# Swapping residues in a minibinder against Cas6

The target is the CRISPR-associated endoribonuclease Cas6 from Ligilactobacillus.

Target sequence: MFEFNFLSEDLDHSISPIFDDIKIINLNDKQFFIEKVETNTLSTAELATSFYKEDSTKEFEIFFKTPTSFKSNGENIFLPNMHYIFQNLMSRYSEVFEGTPLVEKELLKEVCKNTKIVSYKVQSSYYPIHRVYIPGFIGKIKIRCTGAQTLANYIGMLLRFAEYSGIGVKTTMGMGAVKVRKVYKNG

Starting binder: VEEVISVTPDDDDDDLDEEDIEIGRQIMEQVTWDPPDDPGTVSYLELAVRSERGRRYTVRRTRIGN

In silico complex, binder last:
């Protein structure tokens, strides 16, 4: 078992130096150049620390890097929507860390009531899968938690998880890849 | 264990087709990566890649432990 870190960890795992001689990848007589490598690992314990021991910011930017969509009543919903986003994240979190895809309905209602999109810059984009194009959106939204600090901590935890799980349909095929940035206010 | 590879153009106006995505997957498969697979662990490896034509994209491999 390996954990890949850029020399910043005290973890007792060997790291293979896979980058000294692989800056160039050859495929079908074409060259590709690896210019940067990042890696990270996140555990249940680290997520719990985020939730219980540190107060999160109340504003977040979510960058949808690959086309993202949701499915409702047989239709693709390809606009940002707090209900679908958090329903998906809560279900996936429970599946990964608790063994079954459960969504606590009252908690979901509370999250939706207390999150607002405060700005957005998104556009439609289609994802190619097996000769089919699935409609989605890419771009950025900024959201604000208007609820209690514990709710903001929960939202922050789910969004940190989202960078690994993705959001929406067909994340296993590469849709819904996201990056999340916490927004800090200077006073 | 669940793994996914996503391929993202660095330029928002760049449209990737199915072949571009497959090339990104093949590049990632040539990189050695063995993250922990303990239950309740999620990991990613992310590569910034440039083609001969100067096209830039990001390939990310994500692994979710059981």
């Amino acid at each position: 078992m390996f954990e890949f870190n850029f020399l910043s960890e005290d973890l007792d795992h060997s790291i293979s130096p896979i980058f000294d001689d692989i800056k160039i990848i050859n495929l079908n007589d074409k060259q590709f150049f690896i210019e940067k490598v990042e890696t990270n690992t996140l555990s249940t314990a680290e997520l719990a620390t985020s939730f219980y021991k540190e107060d999160s910011t109340k504003e977040f930017e979510i960058f949808f890097k690959t086309p993202t969509s949701f499915k409702s009543n047989g239709e693709n919903i390809f606009l940002p929507n707090m209900h679908y986003i958090f329903q998906n994240l809560m279900s996936r979190y429970s599946e990964v860390f608790e063994g079954t895809p459960l969504v606590e309905k009252e908690l979901l209602k509370e999250v939706c009531k207390n999150t607002k999109i405060v700005s957005y810059k998104v556009q439609s984009s289609y994802y190619p899968i097996h000769r089919v194009y699935i409609p989605g959106f890419i771009g950025k939204i900024k959201i604000r938690c208007t609820g209690a600090q514990t709710l903001a901590n929960y939202i922050g935890m789910l969004l940190r998880f989202a960078e690994y799980s993705g959001i929406g349909v067909k994340t296993t095929m590469g849709m819904g890849a996201v990056k999340v940035r916490k927004v800090y206010k200077n006073g | 264990v669940e793994e996914v590879i996503s391929v993202t153009p660095d330029d928002d106006d760049d449209d990737l087709d199915e072949e571009d995505i497959e090339i990104g997957r093949q590049i990632m498969e040539q990189v050695t990566w063995d993250p922990p697979d303990d239950p309740g662990t999620v990991s990613y490896l992310e590569l910034a890649v440039r083609s001969e034509r100067g096209r830039r994209y990001t390939v990310r491999r994500t692994r979710i432990g059981n």

All structures and binding outcomes here are computed predictions, not measurements.

## Step 1: E52S

Problem: I need a binder at least as good as the starting design. Does E52S clear that bar?

Solution: Yes, it is predicted to roughly match it. Serine at this binder loop position keeps the backbone hydrogen bond with target Q31 but gives up glutamate's packing against K30 and Q31, apparently at little cost. The starting design remains the running best.

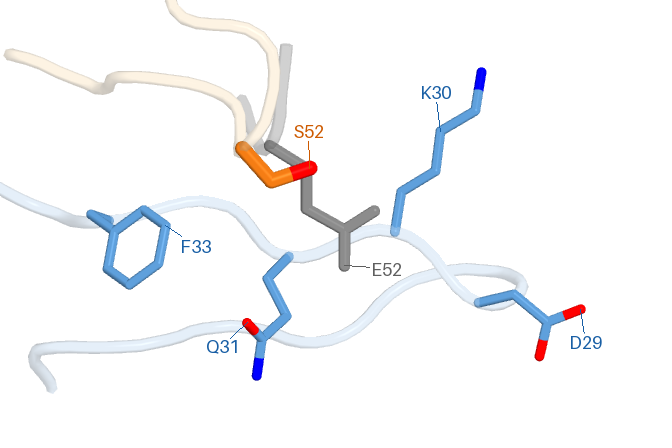
E52S beside target K30 and Q31, with the old side chain gray, the new one orange and target residues blue. These views use one predicted model apiece and draw its polar contacts as dashes; some don't hold up in repeat predictions, and the text doesn't count them.

## Step 2: E18F

Problem: Does E18F bind less or more avidly than the running best?

Solution: More avidly, by prediction. In the binder's helix, glutamate touches target P128 and hydrogen-bonds to the backbone of H130 and R131. Phenylalanine lies against all three, plus V132 and Y133, suggesting that this patch rewards a broad nonpolar surface. E18F is carried forward.

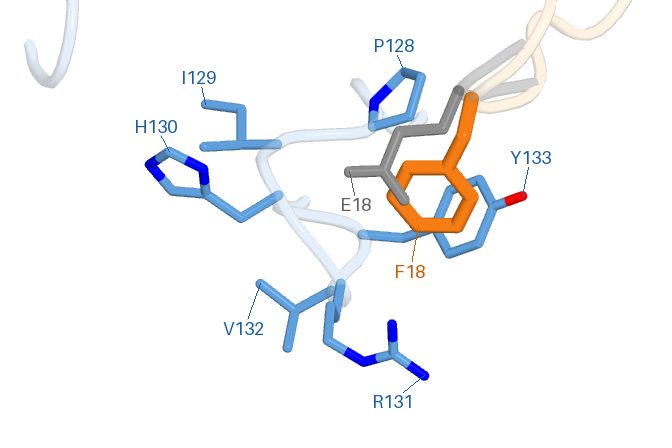
E18F with target residues P128 through Y133.

## Step 3: E2D+L45Q+E52M

Problem: Does this variant lose affinity for the target?

Solution: Yes, predicted affinity drops sharply. In the binder's first strand, D2 loses glutamate's salt bridge to target R92 and contact with T172, plausibly because aspartate is shorter. Binder Q45 gains packing against target V37, and binder M52 trades target K30 for F33. No single swap can be blamed, and none is kept.

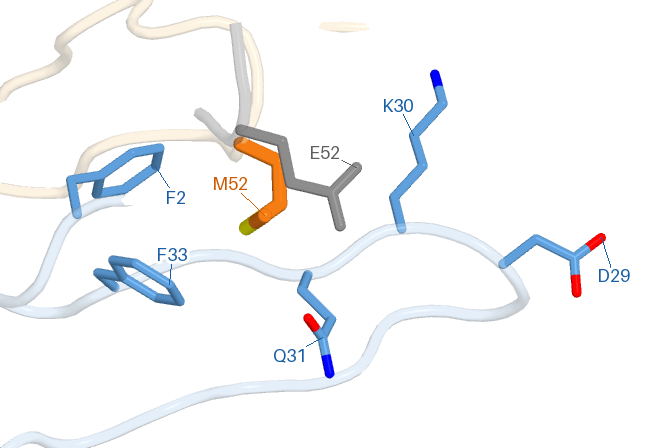
E52M near target K30, Q31 and F33.

## Step 4: V42T+Y44T+R60Q

Problem: Consider these swaps. Do they raise, lower or preserve binding?

Solution: They lower predicted binding and are dropped. On the binder's second strand, T42 loses packing with target L42, and binder T44 loses tyrosine's packing along target E38 to N40. On the third strand, binder Q60 hydrogen-bonds to target K65 instead of E163. Reduced packing is a plausible cause, though the swaps are not separated.

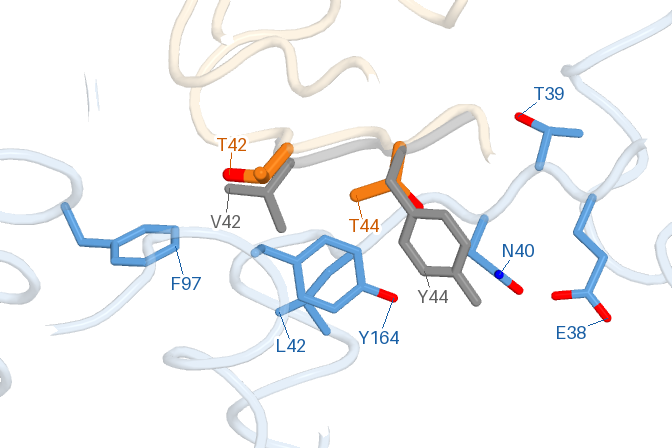
Y44T and V42T with target E38, T39, N40, L42 and Y164.

## Step 5: E52S

Problem: With F18 now present, is the E52S variant a poorer binder than the running best?

Solution: Yes, it is predicted to be poorer, so E52 stays. Serine again loses packing with target K30 and Q31. This time binder F18 also loses target V132, and binder Y57 loses target F32. A swap's cost appears to depend on the surrounding design.

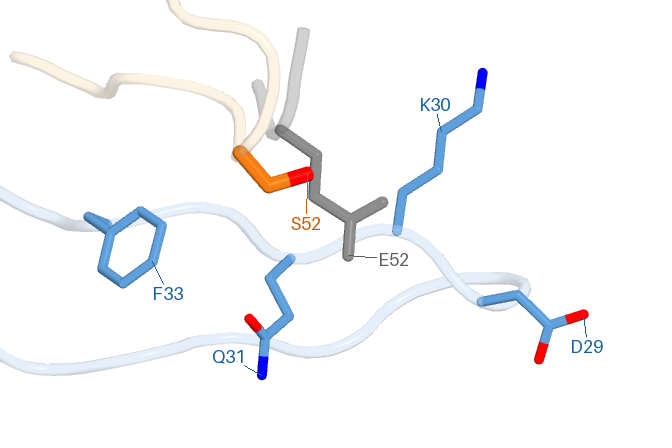
E52S with target D29, K30, Q31 and F33.

## Step 6: D12E+E19N+I23F

Problem: Is binding lost with these swaps?

Solution: Yes, predicted binding declines. Binder loop residue E12 keeps its backbone hydrogen bond to target Q123 but leaves I138. In the binder's helix, neutral N19 cannot form the salt bridge to target K30, while binder F23 touches target F32 as isoleucine does. Either loss could matter, and the set is discarded.

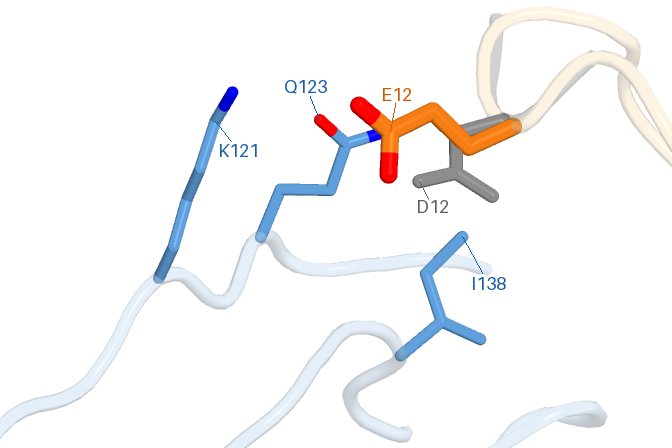
D12E near target K121, Q123 and I138.

## Step 7: I21T

Problem: I need to at least match the running best. Does I21T manage that?

Solution: No, its predicted binding falls far short. Binder I21 rests against target Y127 and P128, which the smaller, polar threonine only grazes. Hydrogen bonds from binder V7 and D12 also disappear, suggesting that this helix residue anchors the region. I21 stays.

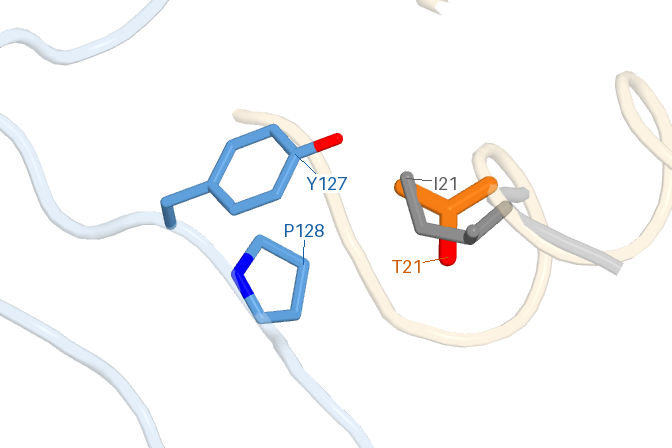
I21T beside target Y127 and P128.

## Step 8: V4S

Problem: Does V4S bind less or more avidly than the running best?

Solution: About equally avidly, as modelled. In the binder's first strand, valine touches target T172 and M173, whereas serine touches only T172. The methionine contact seems dispensable, but the swap is not adopted.

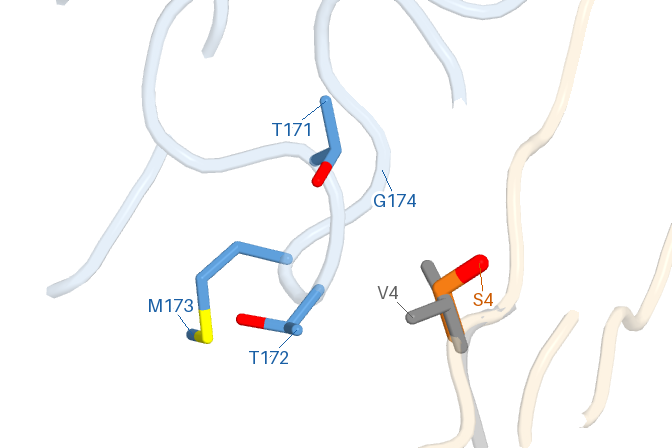
V4S with target T171 through G174.

## Step 9: D34Y

Problem: Does the D34Y variant lose affinity?

Solution: No, predicted affinity is roughly preserved. This binder loop aspartate has no lasting target partner. Tyrosine reaches target L7, while binder I27 loses target I25, so the changes may offset each other. The running best is unchanged.

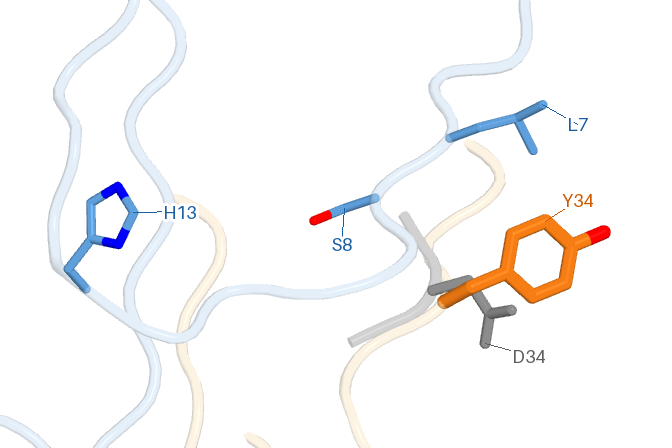
D34Y near target L7, S8 and H13.

## Step 10: S6D+L45Q+L47Y

Problem: Consider this combination. Does it raise, lower or preserve binding?

Solution: It greatly lowers predicted binding. Binder position 6 moves from target G174 to A177, binder Q45 gains a hydrogen bond to target T39, and binder Y47 keeps leucine's partners, target I34 and V37. Elsewhere, the salt bridge from binder E2 to target R92 breaks. The local contacts identify no culprit, and all three swaps are dropped.

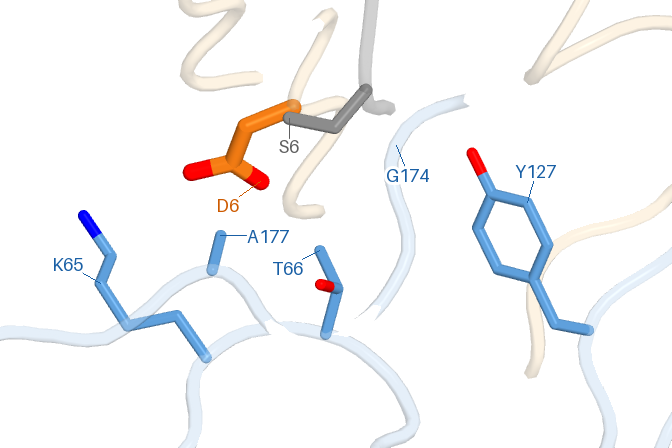
S6D among target K65, G174 and A177.

## Step 11: F18Q+Q26W+E46D

Problem: Is this variant a poorer binder than the running best?

Solution: Yes, far poorer in the prediction. Binder Q18 retains only target P128 from phenylalanine's patch, and the shorter binder D46 loses the salt bridge to target K179. These losses probably outweigh binder W26's added contacts with target F4 and I25, though their shares are unknown. Nothing is carried forward.

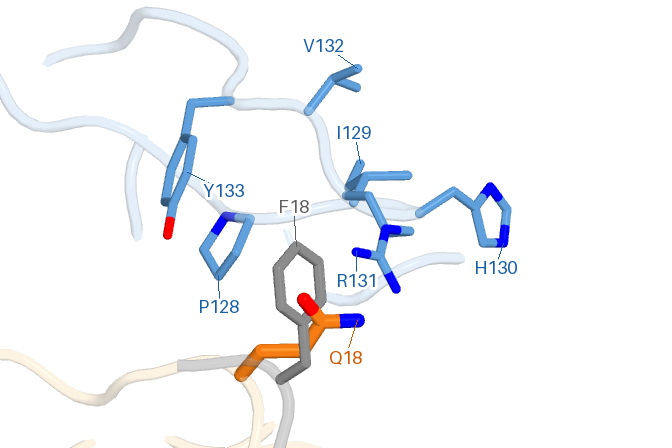
F18Q with target P128 through Y133.

## Step 12: L16V+V42L+L45I

Problem: Is binding lost with these swaps?

Solution: No, predicted binding improves, and this becomes the running best. Binder L42 keeps valine's contacts with target L42 and Y164 and also reaches F97 and F161. Binder I45 settles against target V37 and T39, which leucine only brushes, while binder V16 still touches target Y127 and P128. Fuller hydrophobic packing likely helps, but no swap earns the credit alone.

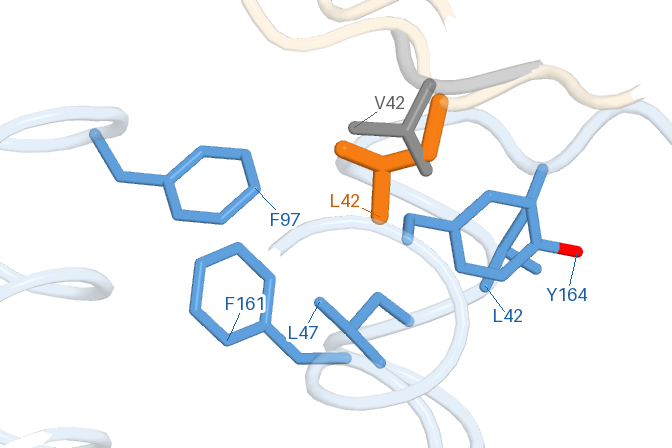
Binder V42L among target L42, F97, F161 and Y164.

## Step 13: T32E

Problem: I need a binder no worse than the running best. Does T32E qualify?

Solution: Yes, it is predicted to be about level. This binder loop threonine touches target S14, whereas glutamate finds no stable partner, suggesting that the contact contributes little. The running best keeps T32.

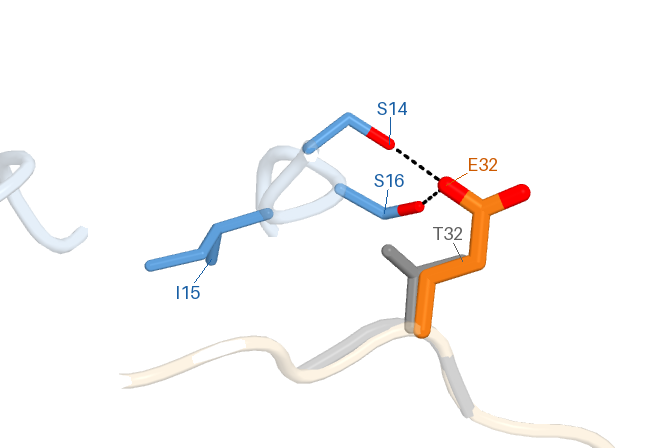
T32E near target S14, I15 and S16.

## Step 14: Q26I+I27M+R60L

Problem: Does this variant bind less or more avidly than the running best?

Solution: Much less avidly, by prediction. Binder helix residues I26 and M27 retain the contacts with target L27, I25 and F32. Binder L60, however, loses arginine's hydrogen bonds to the backbone of target E163 and V178, along with its packing against K179. A leucine side chain cannot donate such bonds, making R60L the likeliest, though unproven, cause. The set is dropped.

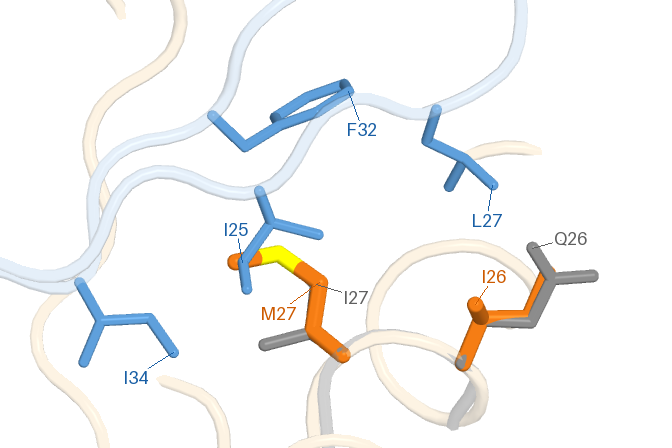
I27M and Q26I with target I25, L27 and F32.

## Step 15: I21V

Problem: Does the I21V variant lose affinity?

Solution: No, computed affinity stays about the same. Valine keeps target P128 but loses Y127. Since the similarly sized threonine fares far worse in step 7, nonpolar character may matter more than length, although the backgrounds differ. Binder I21 is retained.

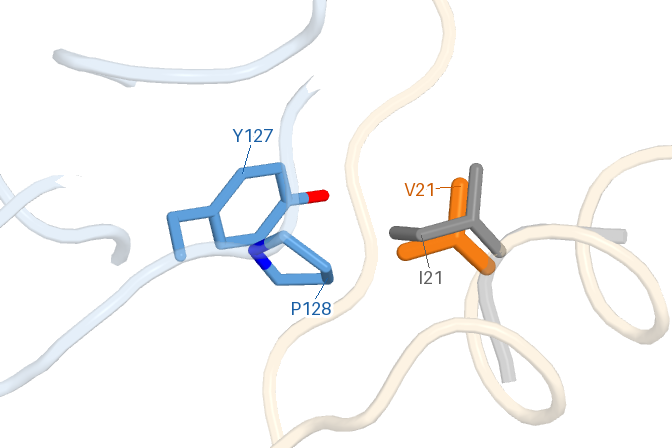
I21V beside target Y127 and P128.

## Step 16: I5K

Problem: Consider I5K. Does it raise, lower or preserve binding?

Solution: It lowers predicted binding steeply. In the binder's first strand, I5 only skims target Y127, M173 and G174, and lysine makes no lasting contact. Yet the binder shifts position, and its E2 loses target R92. Direct contacts explain little here; perhaps the charge disturbs how the strand sits. I5 stays.

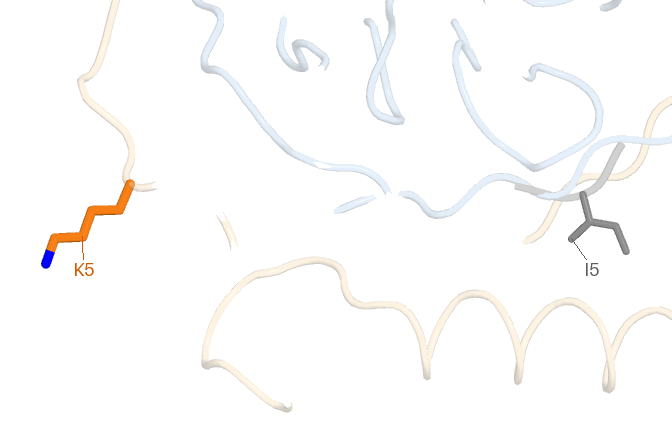
I5K, with the old binder laid onto the new pose.

## Step 17: V4S

Problem: In the current background, is the V4S variant a poorer binder than the running best?

Solution: No, it is again predicted to be roughly equivalent. Serine loses target M173, keeps T172 and adds a hydrogen bond to the backbone of T171, which may compensate. The swap is not carried forward.

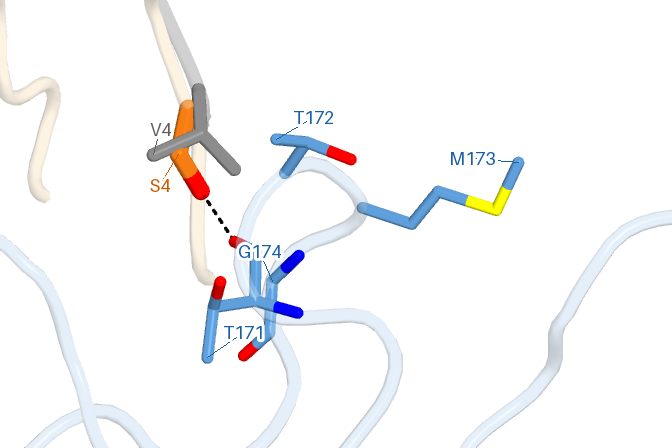
V4S beside target T171, T172 and M173.

## The resulting design: L16V+E18F+V42L+L45I

The overall best comes from step 12. It has a confidently modelled interface and is predicted to bind far better than the start.

Final sequence: VEEVISVTPDDDDDDVDFEDIEIGRQIMEQVTWDPPDDPGTLSYIELAVRSERGRRYTVRRTRIGN

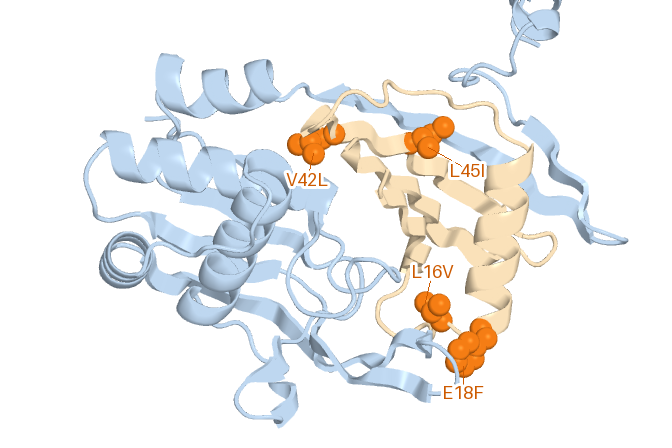
The final complex, with the target pale blue, the binder pale orange and side chains that differ from the start as orange spheres.

## What this target wants

The modelled interface rests on the binder's second strand, which pairs backbone to backbone along target F33 to L42. There, the predictions favor hydrophobic binder L42 and I45, introduced together with V16, and keeping aromatic Y44. In the binder's helix, they favor an aromatic ring at 18 against target P128 to Y133, and isoleucine or valine at 21.

The favored designs also keep long charged side chains: binder E2 for target R92, binder E46 for target K179, and binder R60 for the target backbone. That evidence comes from combined swaps and is less certain.

Binder positions 4, 32 and 34 tolerate the swaps tried without benefit. The predictions argue against threonine at 21, lysine at 5 and, once F18 is present, serine at 52.